# Designing a minibinder against a phage crossover junction endodeoxyribonuclease

The target is a crossover junction endodeoxyribonuclease from an unclassified Caudoviricetes phage, possibly a single domain of it.

Target sequence: MTIEFTVPYPVRKSAWTKRYGFNAYWAGKKPCVRAADARDLEALVRLCLRQQGIPVRLFEKPVTISFWHNTRMDIDNHAAIEKMTVDAIKGWLLRNDDRRHYREKHSFFHDENYMRVVISDEA

Starting binder sequence: MPKFSDKEYVKSLVRIAKILAGDDEELLREVRRIARGKTAREVARRFSSLLPEYAEIFEAFFQ

This is the structural model for those sequences.
Amino acid sequence: MTIEFTVPYPVRKSAWTKRYGFNAYWAGKKPCVRAADARDLEALVRLCLRQQGIPVRLFEKPVTISFWHNTRMDIDNHAAIEKMTVDAIKGWLLRNDDRRHYREKHSFFHDENYMRVVISDEA
Amino acid sequence: MPKFSDKEYVKSLVRIAKILAGDDEELLREVRRIARGKTAREVARRFSSLLPEYAEIFEAFFQ
């Protein structure tokens, strides 16, 4: 089974990287600020799932999750966005994010004005 | 989505609109103004107008 969805960037992509980039995420934010950022992103991700007609259906086999980004950040600086996105789909597409359920992550660049997320249990 | 009270839906819509508005203070001011004393349906409609590039997302909230 393969599921794909997209998450739009804000009006200015710099606001996305300022809020969710790896350096901003680890720049000494208080735990309550990090939790609020994650909750806000979860609301957006889940509305995108609903808008794109993706039903609640947990993958039964271990998954690979692939991300496509179009920001000015180096590819490895998307780790916080990717982590928060995976957390947002728990209970909707993913039972848990441990190695029994989520085995591989791939990150790419693309030229579209959104983040693309593909979840698959197909080898 | 789970069913929420109207107040909870408004909070969710505001969170989403704030992300999409980013650091644009004029848009953020409008987001806060729009949310006051309105139903979730009215908030979604007004956010669709304020952020027309994202209208499909806000309209899906009640479709």
């Amino acid at each position: 089974m393969t599921i794909e969805f997209t998450v739009p960037y804000p009006v200015r992509k710099s606001a996305w990287t300022k809020r969710y980039g790896f350096n901003a995420y680890w720049a000494g934010k208080k735990p309550c600020v990090r939790a609020a950022d994650a909750r806000d992103l979860e609301a957006l991700v889940r509305l995108c799932l609903r808008q794109q007609g993706i039903p609640v259906r947990l993958f039964e086999k271990p998954v690979t999750i692939s991300f496509w980004h179009n920001t000015r950040m180096d590819i490895d600086n998307h780790a916080a966005i990717e982590k928060m996105t995976v957390d947002a789909i728990k209970g909707w597409l993913l039972r848990n994010d441990d190695r029994r359920h989520y085995r591989e992550k791939h990150s790419f660049f693309h030229d579209e004005n959104y983040m693309r997320v593909v979840i698959s249990d197909e080898a | 989505m789970p069913k929420f009270s109207d107040k909870e839906y408004v909070k969710s819509l505001v969170r989403i609109a704030k992300i999409l508005a980013g650091d644009d203070e004029e848009l953020l001011r409008e987001v806060r103004r729009i949310a006051r004393g309105k139903t979730a349906r009215e908030v979604a409609r007004r956010f669709s107008s304020l952020l027309p590039e994202y209208a499909e997302i806000f309209e899906a909230f009640f479709q």

Every structure and outcome here is a computed prediction, with nothing measured in a laboratory.

Step 1. What do the loop substitutions M1Q and D23Y do to the starting binder, the first parent sequence? Result: Predicted binding is essentially unchanged, and the parent sequence stays. M1 rests against target R50, which Q1 only grazes. D23 forms a salt bridge with target K18, whereas Y23 lies against target A15 and K18. Either neither original contact matters much, or the new packing offsets their loss.

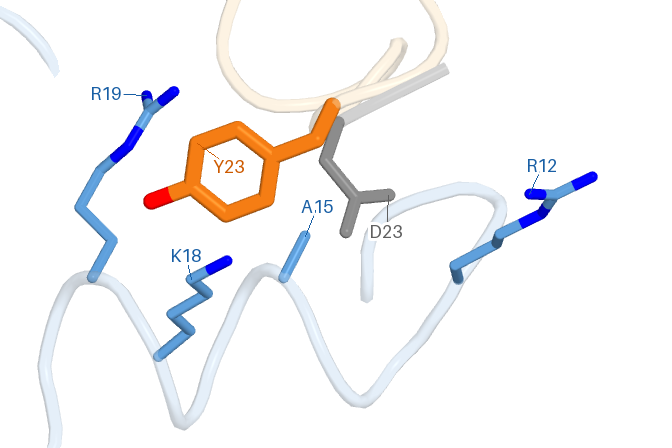
D23Y near target R12, A15, K18 and R19, with the old side chain gray, the new one orange and the target's residues blue. Here and below, any dashes link polar atoms that lie close in one sampled model; the discussion ignores those that don't recur across predictions.

Step 2. How does the binder fare with I16L in helix 1 and G22R in the following loop? Result: It scores below the parent sequence and is dropped. I16 sits against target A43, L44 and L47, while G22 skims target P10 and A15. The variant has no reliable pose. Leucine's different branching or arginine's bulk could crowd the interface, but the two cannot be separated.

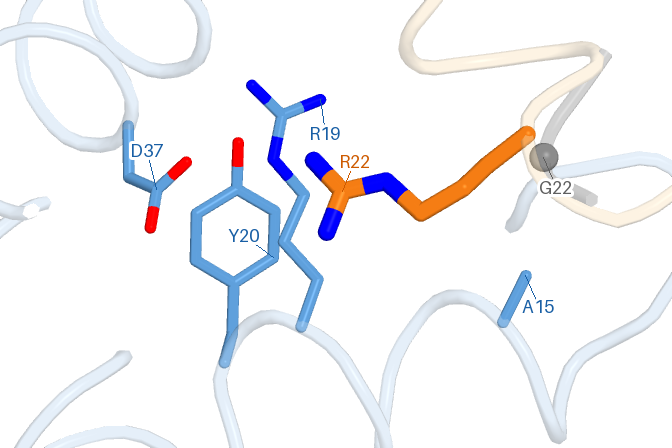
G22R, overlaid on the parent sequence's pose, near target A15, R19, Y20 and D37.

Step 3. What follows from R15E in helix 1 with Y54F in a loop? Result: Predicted binding is reduced, so neither is kept. R15 pairs with target D40, despite the nearby positive charge of target R39. Y54 lies along target P8, Y9 and P10 and hydrogen-bonds to the target backbone at Y9, P10 and V11. The variant's placement is uncertain, but glutamate might repel D40, and phenylalanine lacks the hydroxyl for those bonds.

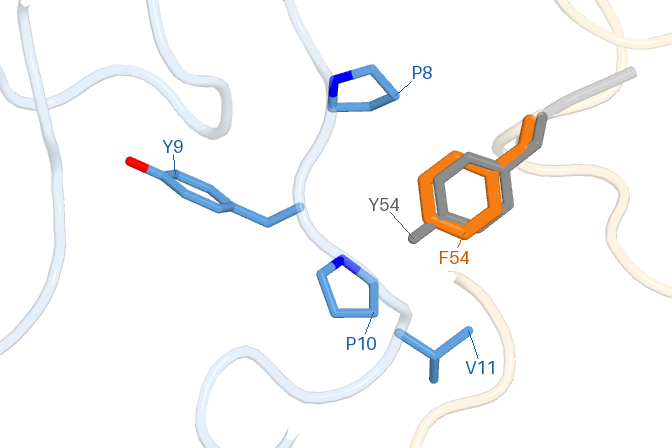
Y54F beside target P8, Y9, P10 and V11.

Step 4. What is the effect of F4L in the N-terminal loop and E56G in helix 4? Result: The variant scores above the parent sequence and replaces it. Neither F4 nor L4 contacts the target consistently, and both E56 and G56 only brush target Q51. The contacts do not explain the gain.

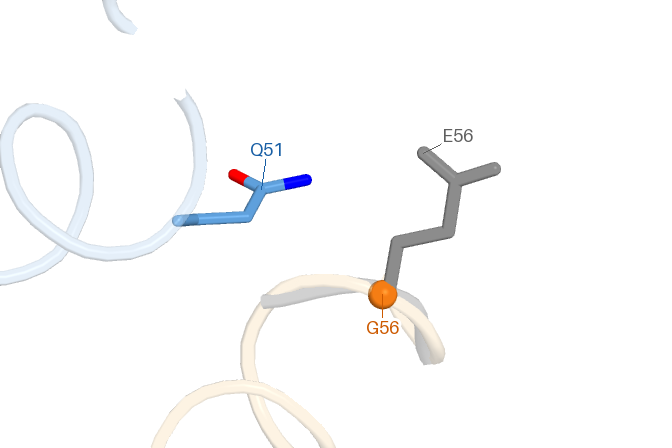
E56G beside target Q51.

Step 5. What happens when threonine enters helix 1 and the following loop through I19T and D23T? Result: Predicted binding is reduced, and the parent sequence stays. I19 packs against target D40 and L44, whereas T19 hydrogen-bonds to target R19. D23 now makes only light contacts, and T23 merely grazes target A15. Although binder Y54 gains contact with target V11, a polar residue at 19 may be a poor substitute for nonpolar packing on L44.

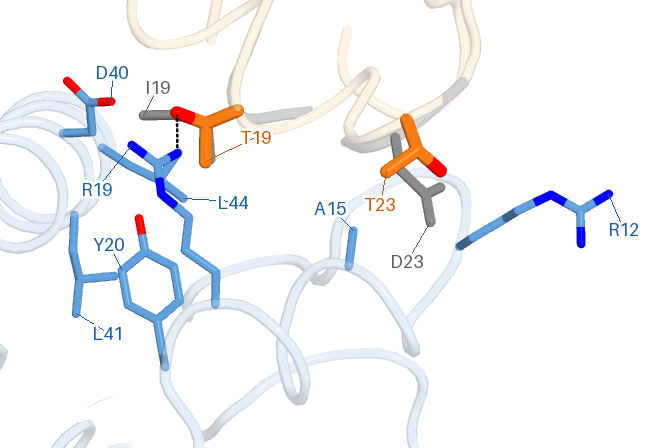
I19T and D23T among target R12, A15, R19, Y20, D40, L41 and L44.

Step 6. How do R15Y and L20A, both in helix 1, compare with the parent sequence? Result: The pair scores far below it and is discarded. R15 supplies the salt bridge to target D40, and L20 makes a backbone-to-backbone hydrogen bond with target V11. No dependable pose emerges. Tyrosine cannot form the salt bridge, and alanine, though still capable of the backbone bond, may leave a cavity.

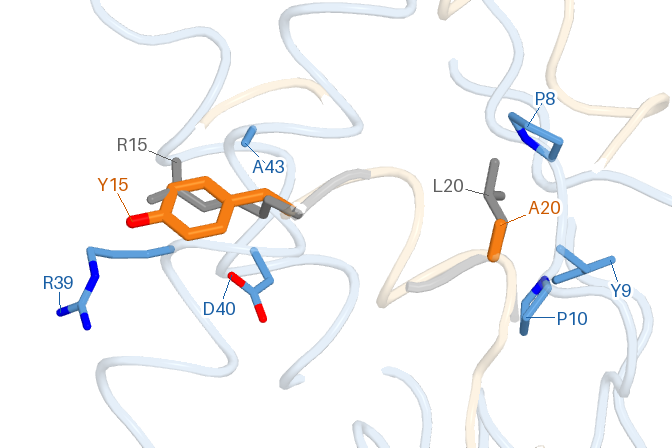
R15Y and L20A near target P8, Y9, P10, R39, D40 and A43.

Step 7. What comes of I19F in helix 1 together with the loop substitution Y54E? Result: Predicted binding is greatly reduced, and both are set aside. The variant cannot be placed with confidence. Phenylalanine may be too large for the spot I19 fills against target D40 and L44. Glutamate lacks both the ring that covers target P8 and P10 and the hydroxyl that can donate a hydrogen bond to the target backbone.

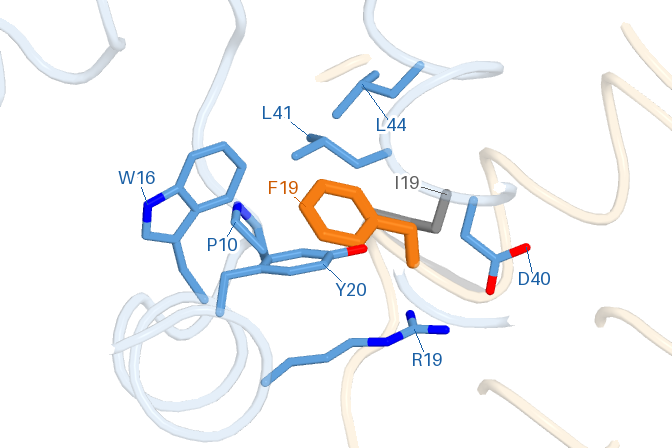
I19F among target P10, W16, R19, Y20, D40, L41 and L44.

Step 8. How does helix 4 respond to G56T and I57M? Result: The variant scores below the parent sequence, which is retained. T56 brushes target Q51 as G56 does, and M57 packs against target P8 and L47 as I57 does. With the same partners, the cause is unclear, though flexible methionine might fit this nonpolar patch less snugly.

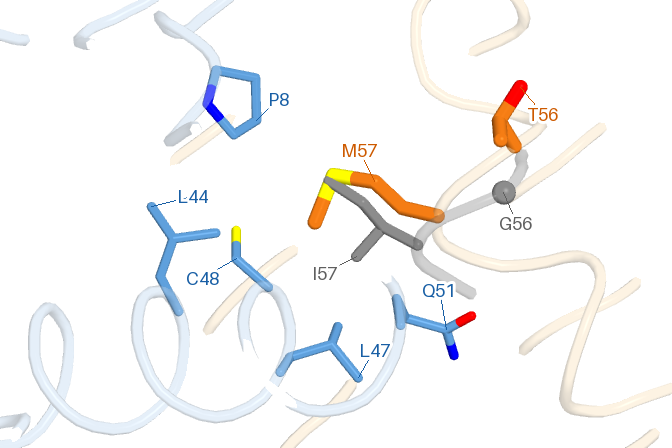
I57M and G56T near target P8, L44, L47, C48 and Q51.

Step 9. What do the adjacent helix 1 substitutions I19L and L20Q do? Result: Predicted binding is sharply reduced, so the parent sequence stands. With no trustworthy pose, there is no sign of whether the packing of I19 on target D40 and L44, or the backbone bond from L20 to target V11, survives. Leucine changes the shape at 19, and glutamine brings a polar amide into largely nonpolar surroundings; either could be responsible.

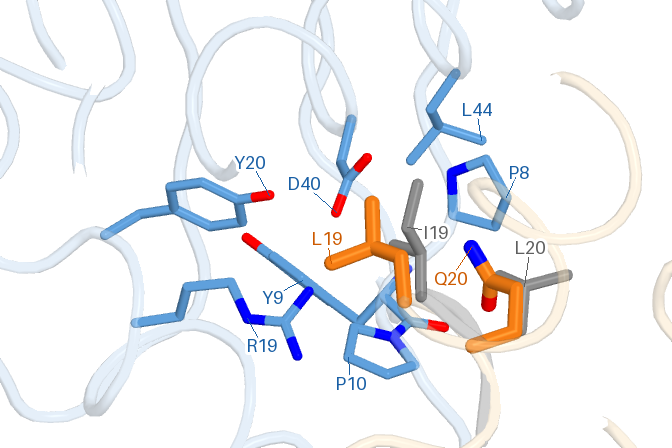
I19L and L20Q near target P8, Y9, P10, R19, Y20, D40 and L44.

Step 10. What is the outcome of the loop substitutions M1E and A60W? Result: They score below the parent sequence and are not kept. E1 turns a glancing contact with target R50 into a salt bridge and also packs on target W92. A60 touches target Q51 and has a backbone hydrogen bond with R50, but W60 only leans on R50. Binder R15 and Y54 gain packing too, so added contacts are no guarantee of a gain. The large ring may disturb a close approach at 60.

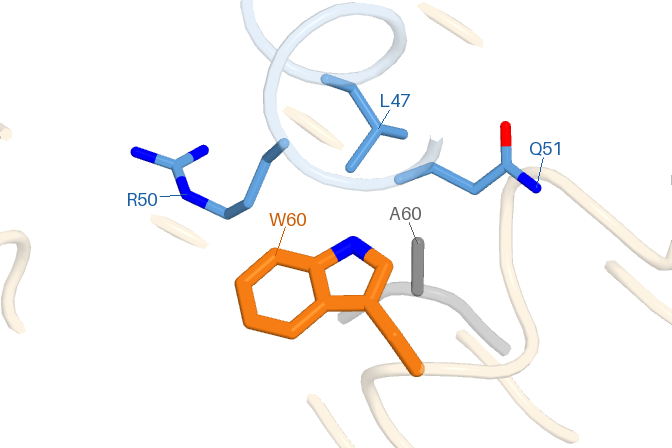
A60W beside target L47, R50 and Q51.

Step 11. Where do I16A in helix 1 and L51M in a loop leave the binder? Result: It scores far above the parent sequence and takes its place. I16 contacts target A43, L44 and L47, while A16 touches only L44. L51 grazes target V11, and M51 has no consistent partner. Binder I19 now reaches target W16, and binder R15 packs on target R39 and A43 while losing its D40 salt bridge. A smaller residue at 16 may let the helix settle better, which also fits step 2, although L51M could contribute.

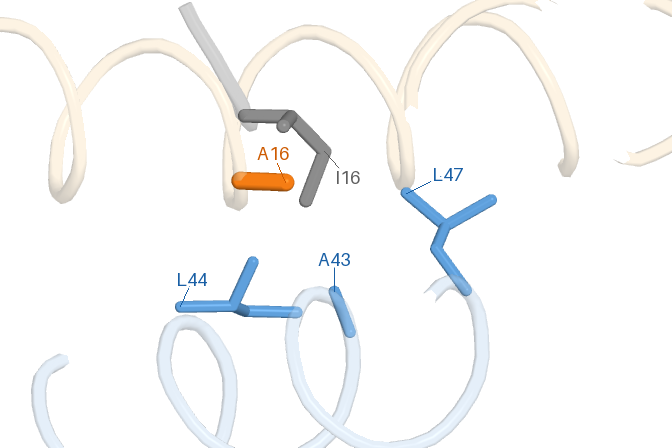
I16A facing target A43, L44 and L47.

Step 12. What do the loop substitutions D24E and A60R bring? Result: Predicted binding is reduced, and the parent sequence carries on. E24 forms a salt bridge with target R12, which D24 hardly reaches, but binder D23 loses its own bridge to R12. R60 hydrogen-bonds to the backbone of target Q51 yet gives up the packing of A60 on target R50. Binder K18 gains a bridge to target D40, while binder I57 loses target L47. As in step 10, bulk at 60 may unsettle the fit.

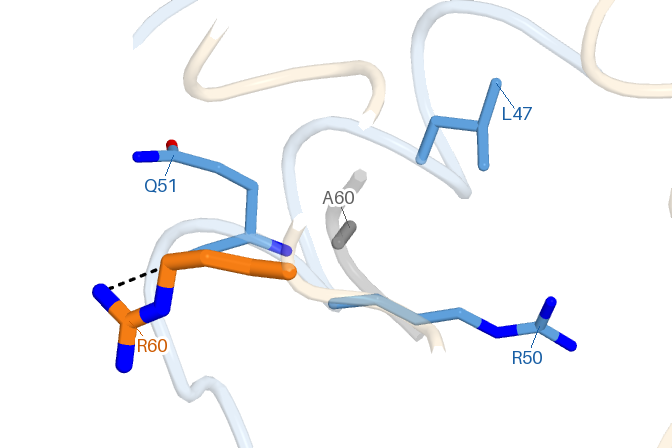
A60R beside target L47, R50 and Q51.

Step 13. How does the binder fare with D24Q and Y54L, both in loops? Result: The variant scores far below the parent sequence and is dropped. Q24 gains packing on target R12. Y54 covers target P8, P10 and V11 and hydrogen-bonds to the target backbone at Y9 and V11, whereas L54 retains only the P8 contact. Binder A60 and F61 also lose target R50. Together with steps 3 and 7, this suggests that both the ring and hydroxyl of tyrosine matter.

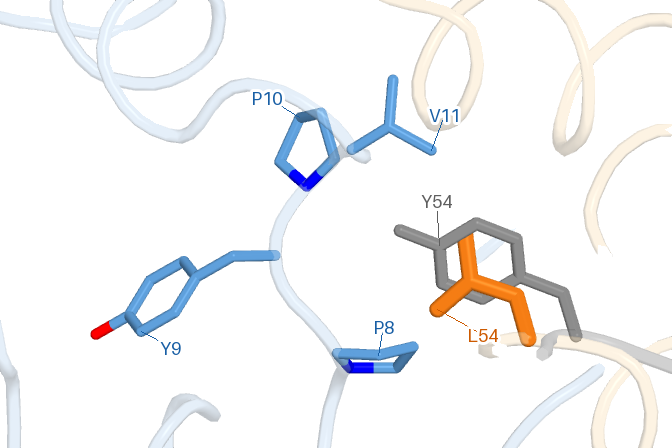
Y54L beside target P8, Y9, P10 and V11.

Step 14. What follows from M1P at the N-terminus and I19V in helix 1? Result: Predicted binding is improved, making this the new parent sequence. P1 keeps the contact M1 has with target W92 and adds target R50, to which binder P2 gains a backbone hydrogen bond. V19 still packs on target W16, Y20, D40 and L44, losing only L41. Proline may steady the terminus, and valine keeps isoleucine's nonpolar, beta-branched character in less space. Either could account for the gain.

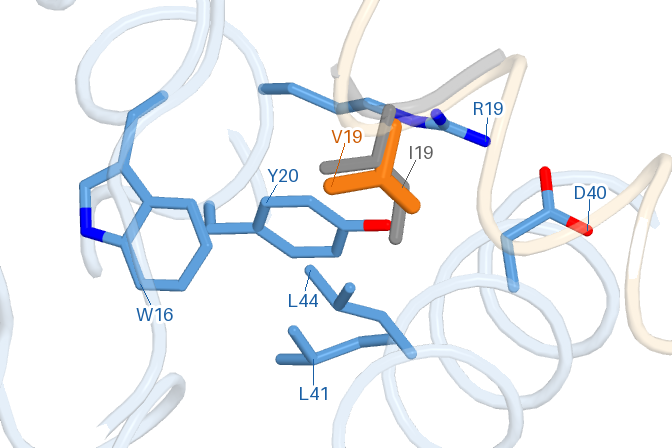
I19V among target W16, R19, Y20, D40, L41 and L44.

Step 15. What is the effect of the loop substitutions E53Q and Q63L? Result: The variant scores about level with the parent sequence, which stays. Both E53 and Q53 only skim target V11, and binder position 63 has no consistent partner either way. These peripheral positions seem to contribute little.

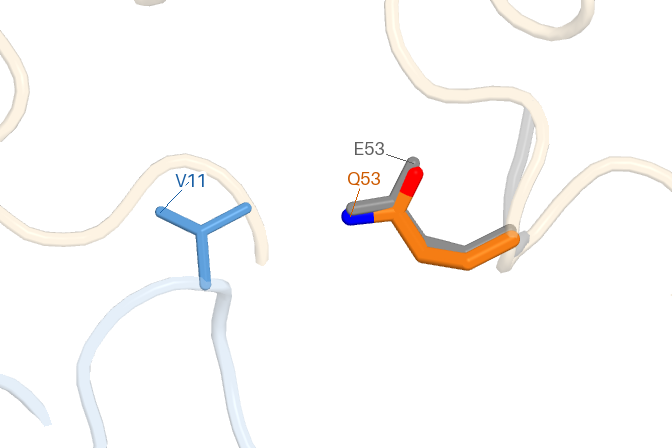
E53Q near target V11.

Step 16. What happens when helix 1 carries R15L and L20A? Result: Predicted binding is reduced, and neither is adopted. L15 packs on target R39, D40 and A43 as R15 does, without the like charge near R39. A20 keeps the backbone bond to target V11 but loses the contact of L20 with target L44. Despite new contacts with target L47 and R50, binder V19 loses target Y20, and binder Y54 loses its bond to V11. The L20 side chain may support this region, consistent with steps 6 and 9.

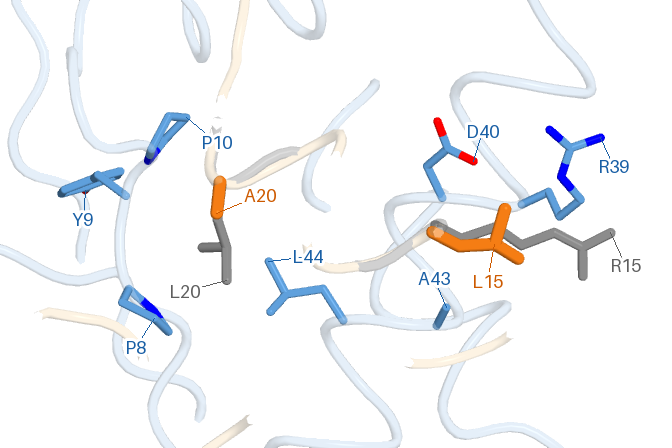
R15L and L20A near target P8, Y9, P10, R39, D40, A43 and L44.

Step 17. How do K18R in helix 1 and V31I in helix 2 compare with the parent sequence? Result: Predicted binding is effectively unchanged, so they are not carried forward. K18 only brushes target R19 and D40, whereas R18 forms a salt bridge with D40. Binder position 31 makes no regular target contact, and binder F61 loses target L47. That loss might offset the bridge, or the bridge may add little.

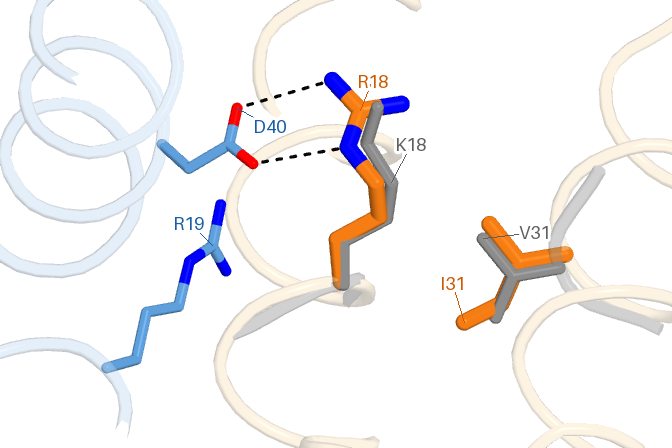
K18R and V31I, with target R19 and D40.

Step 18. What does K18R do when paired with the loop substitution E53Q? Result: The variant scores about the same as the parent sequence, which remains. R18 bridges to target D40 and packs against it, while Q53, like E53, only skims target V11. With E53Q also showing no effect in step 15, the bridge appears to add little, perhaps because water competes for these charges.

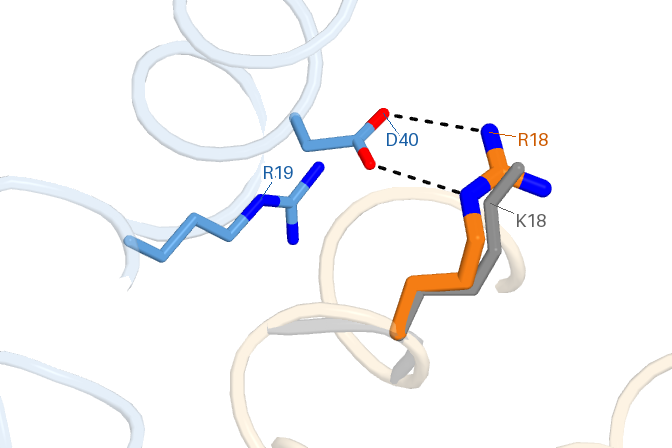
K18R beside target R19 and D40.

The best design comes from step 14 and carries M1P, F4L, I16A, I19V, L51M and E56G. It scores far above the starting binder, and its interface is predicted with confidence.

Final binder sequence: PPKLSDKEYVKSLVRAAKVLAGDDEELLREVRRIARGKTAREVARRFSSLMPEYAGIFEAFFQ

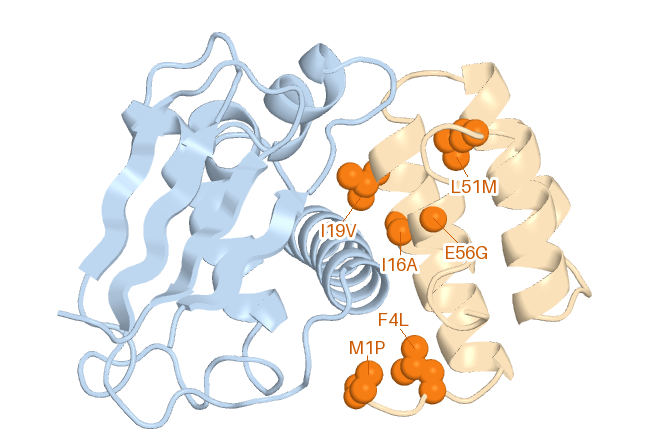
The final complex, with the target pale blue, the binder pale orange and the side chains that differ from the start as orange spheres.

The predictions favor a close, mostly nonpolar fit against the target helix bearing L44 and L47, though paired substitutions make each position's preference an inference. In binder helix 1, they favor a small A16 against target L44, a compact, beta-branched V19 against target W16, Y20, D40 and L44, and L20, which touches L44 and bonds through its backbone to target V11. Binder R15 is worth retaining, since every variant replacing it scores lower.

Along the target's P8 to V11 loop, the predictions favor binder Y54, with a ring for packing and a hydroxyl for backbone hydrogen bonds. Binder I57 covers target P8, L44, L47 and C48, while a small A60 and an aromatic F61 meet target R50. Binder P1 and P2 complete that edge at target R50 and W92.

The predictions argue against replacing binder Y54, adding bulk at 16 or 60, placing polar, larger or differently branched residues at 19, and making 20 smaller or polar. New salt bridges to target R12, D40 or R50 bring no predicted gain in the variants tried, so shape and backbone hydrogen bonding appear to count for more than added charge pairs.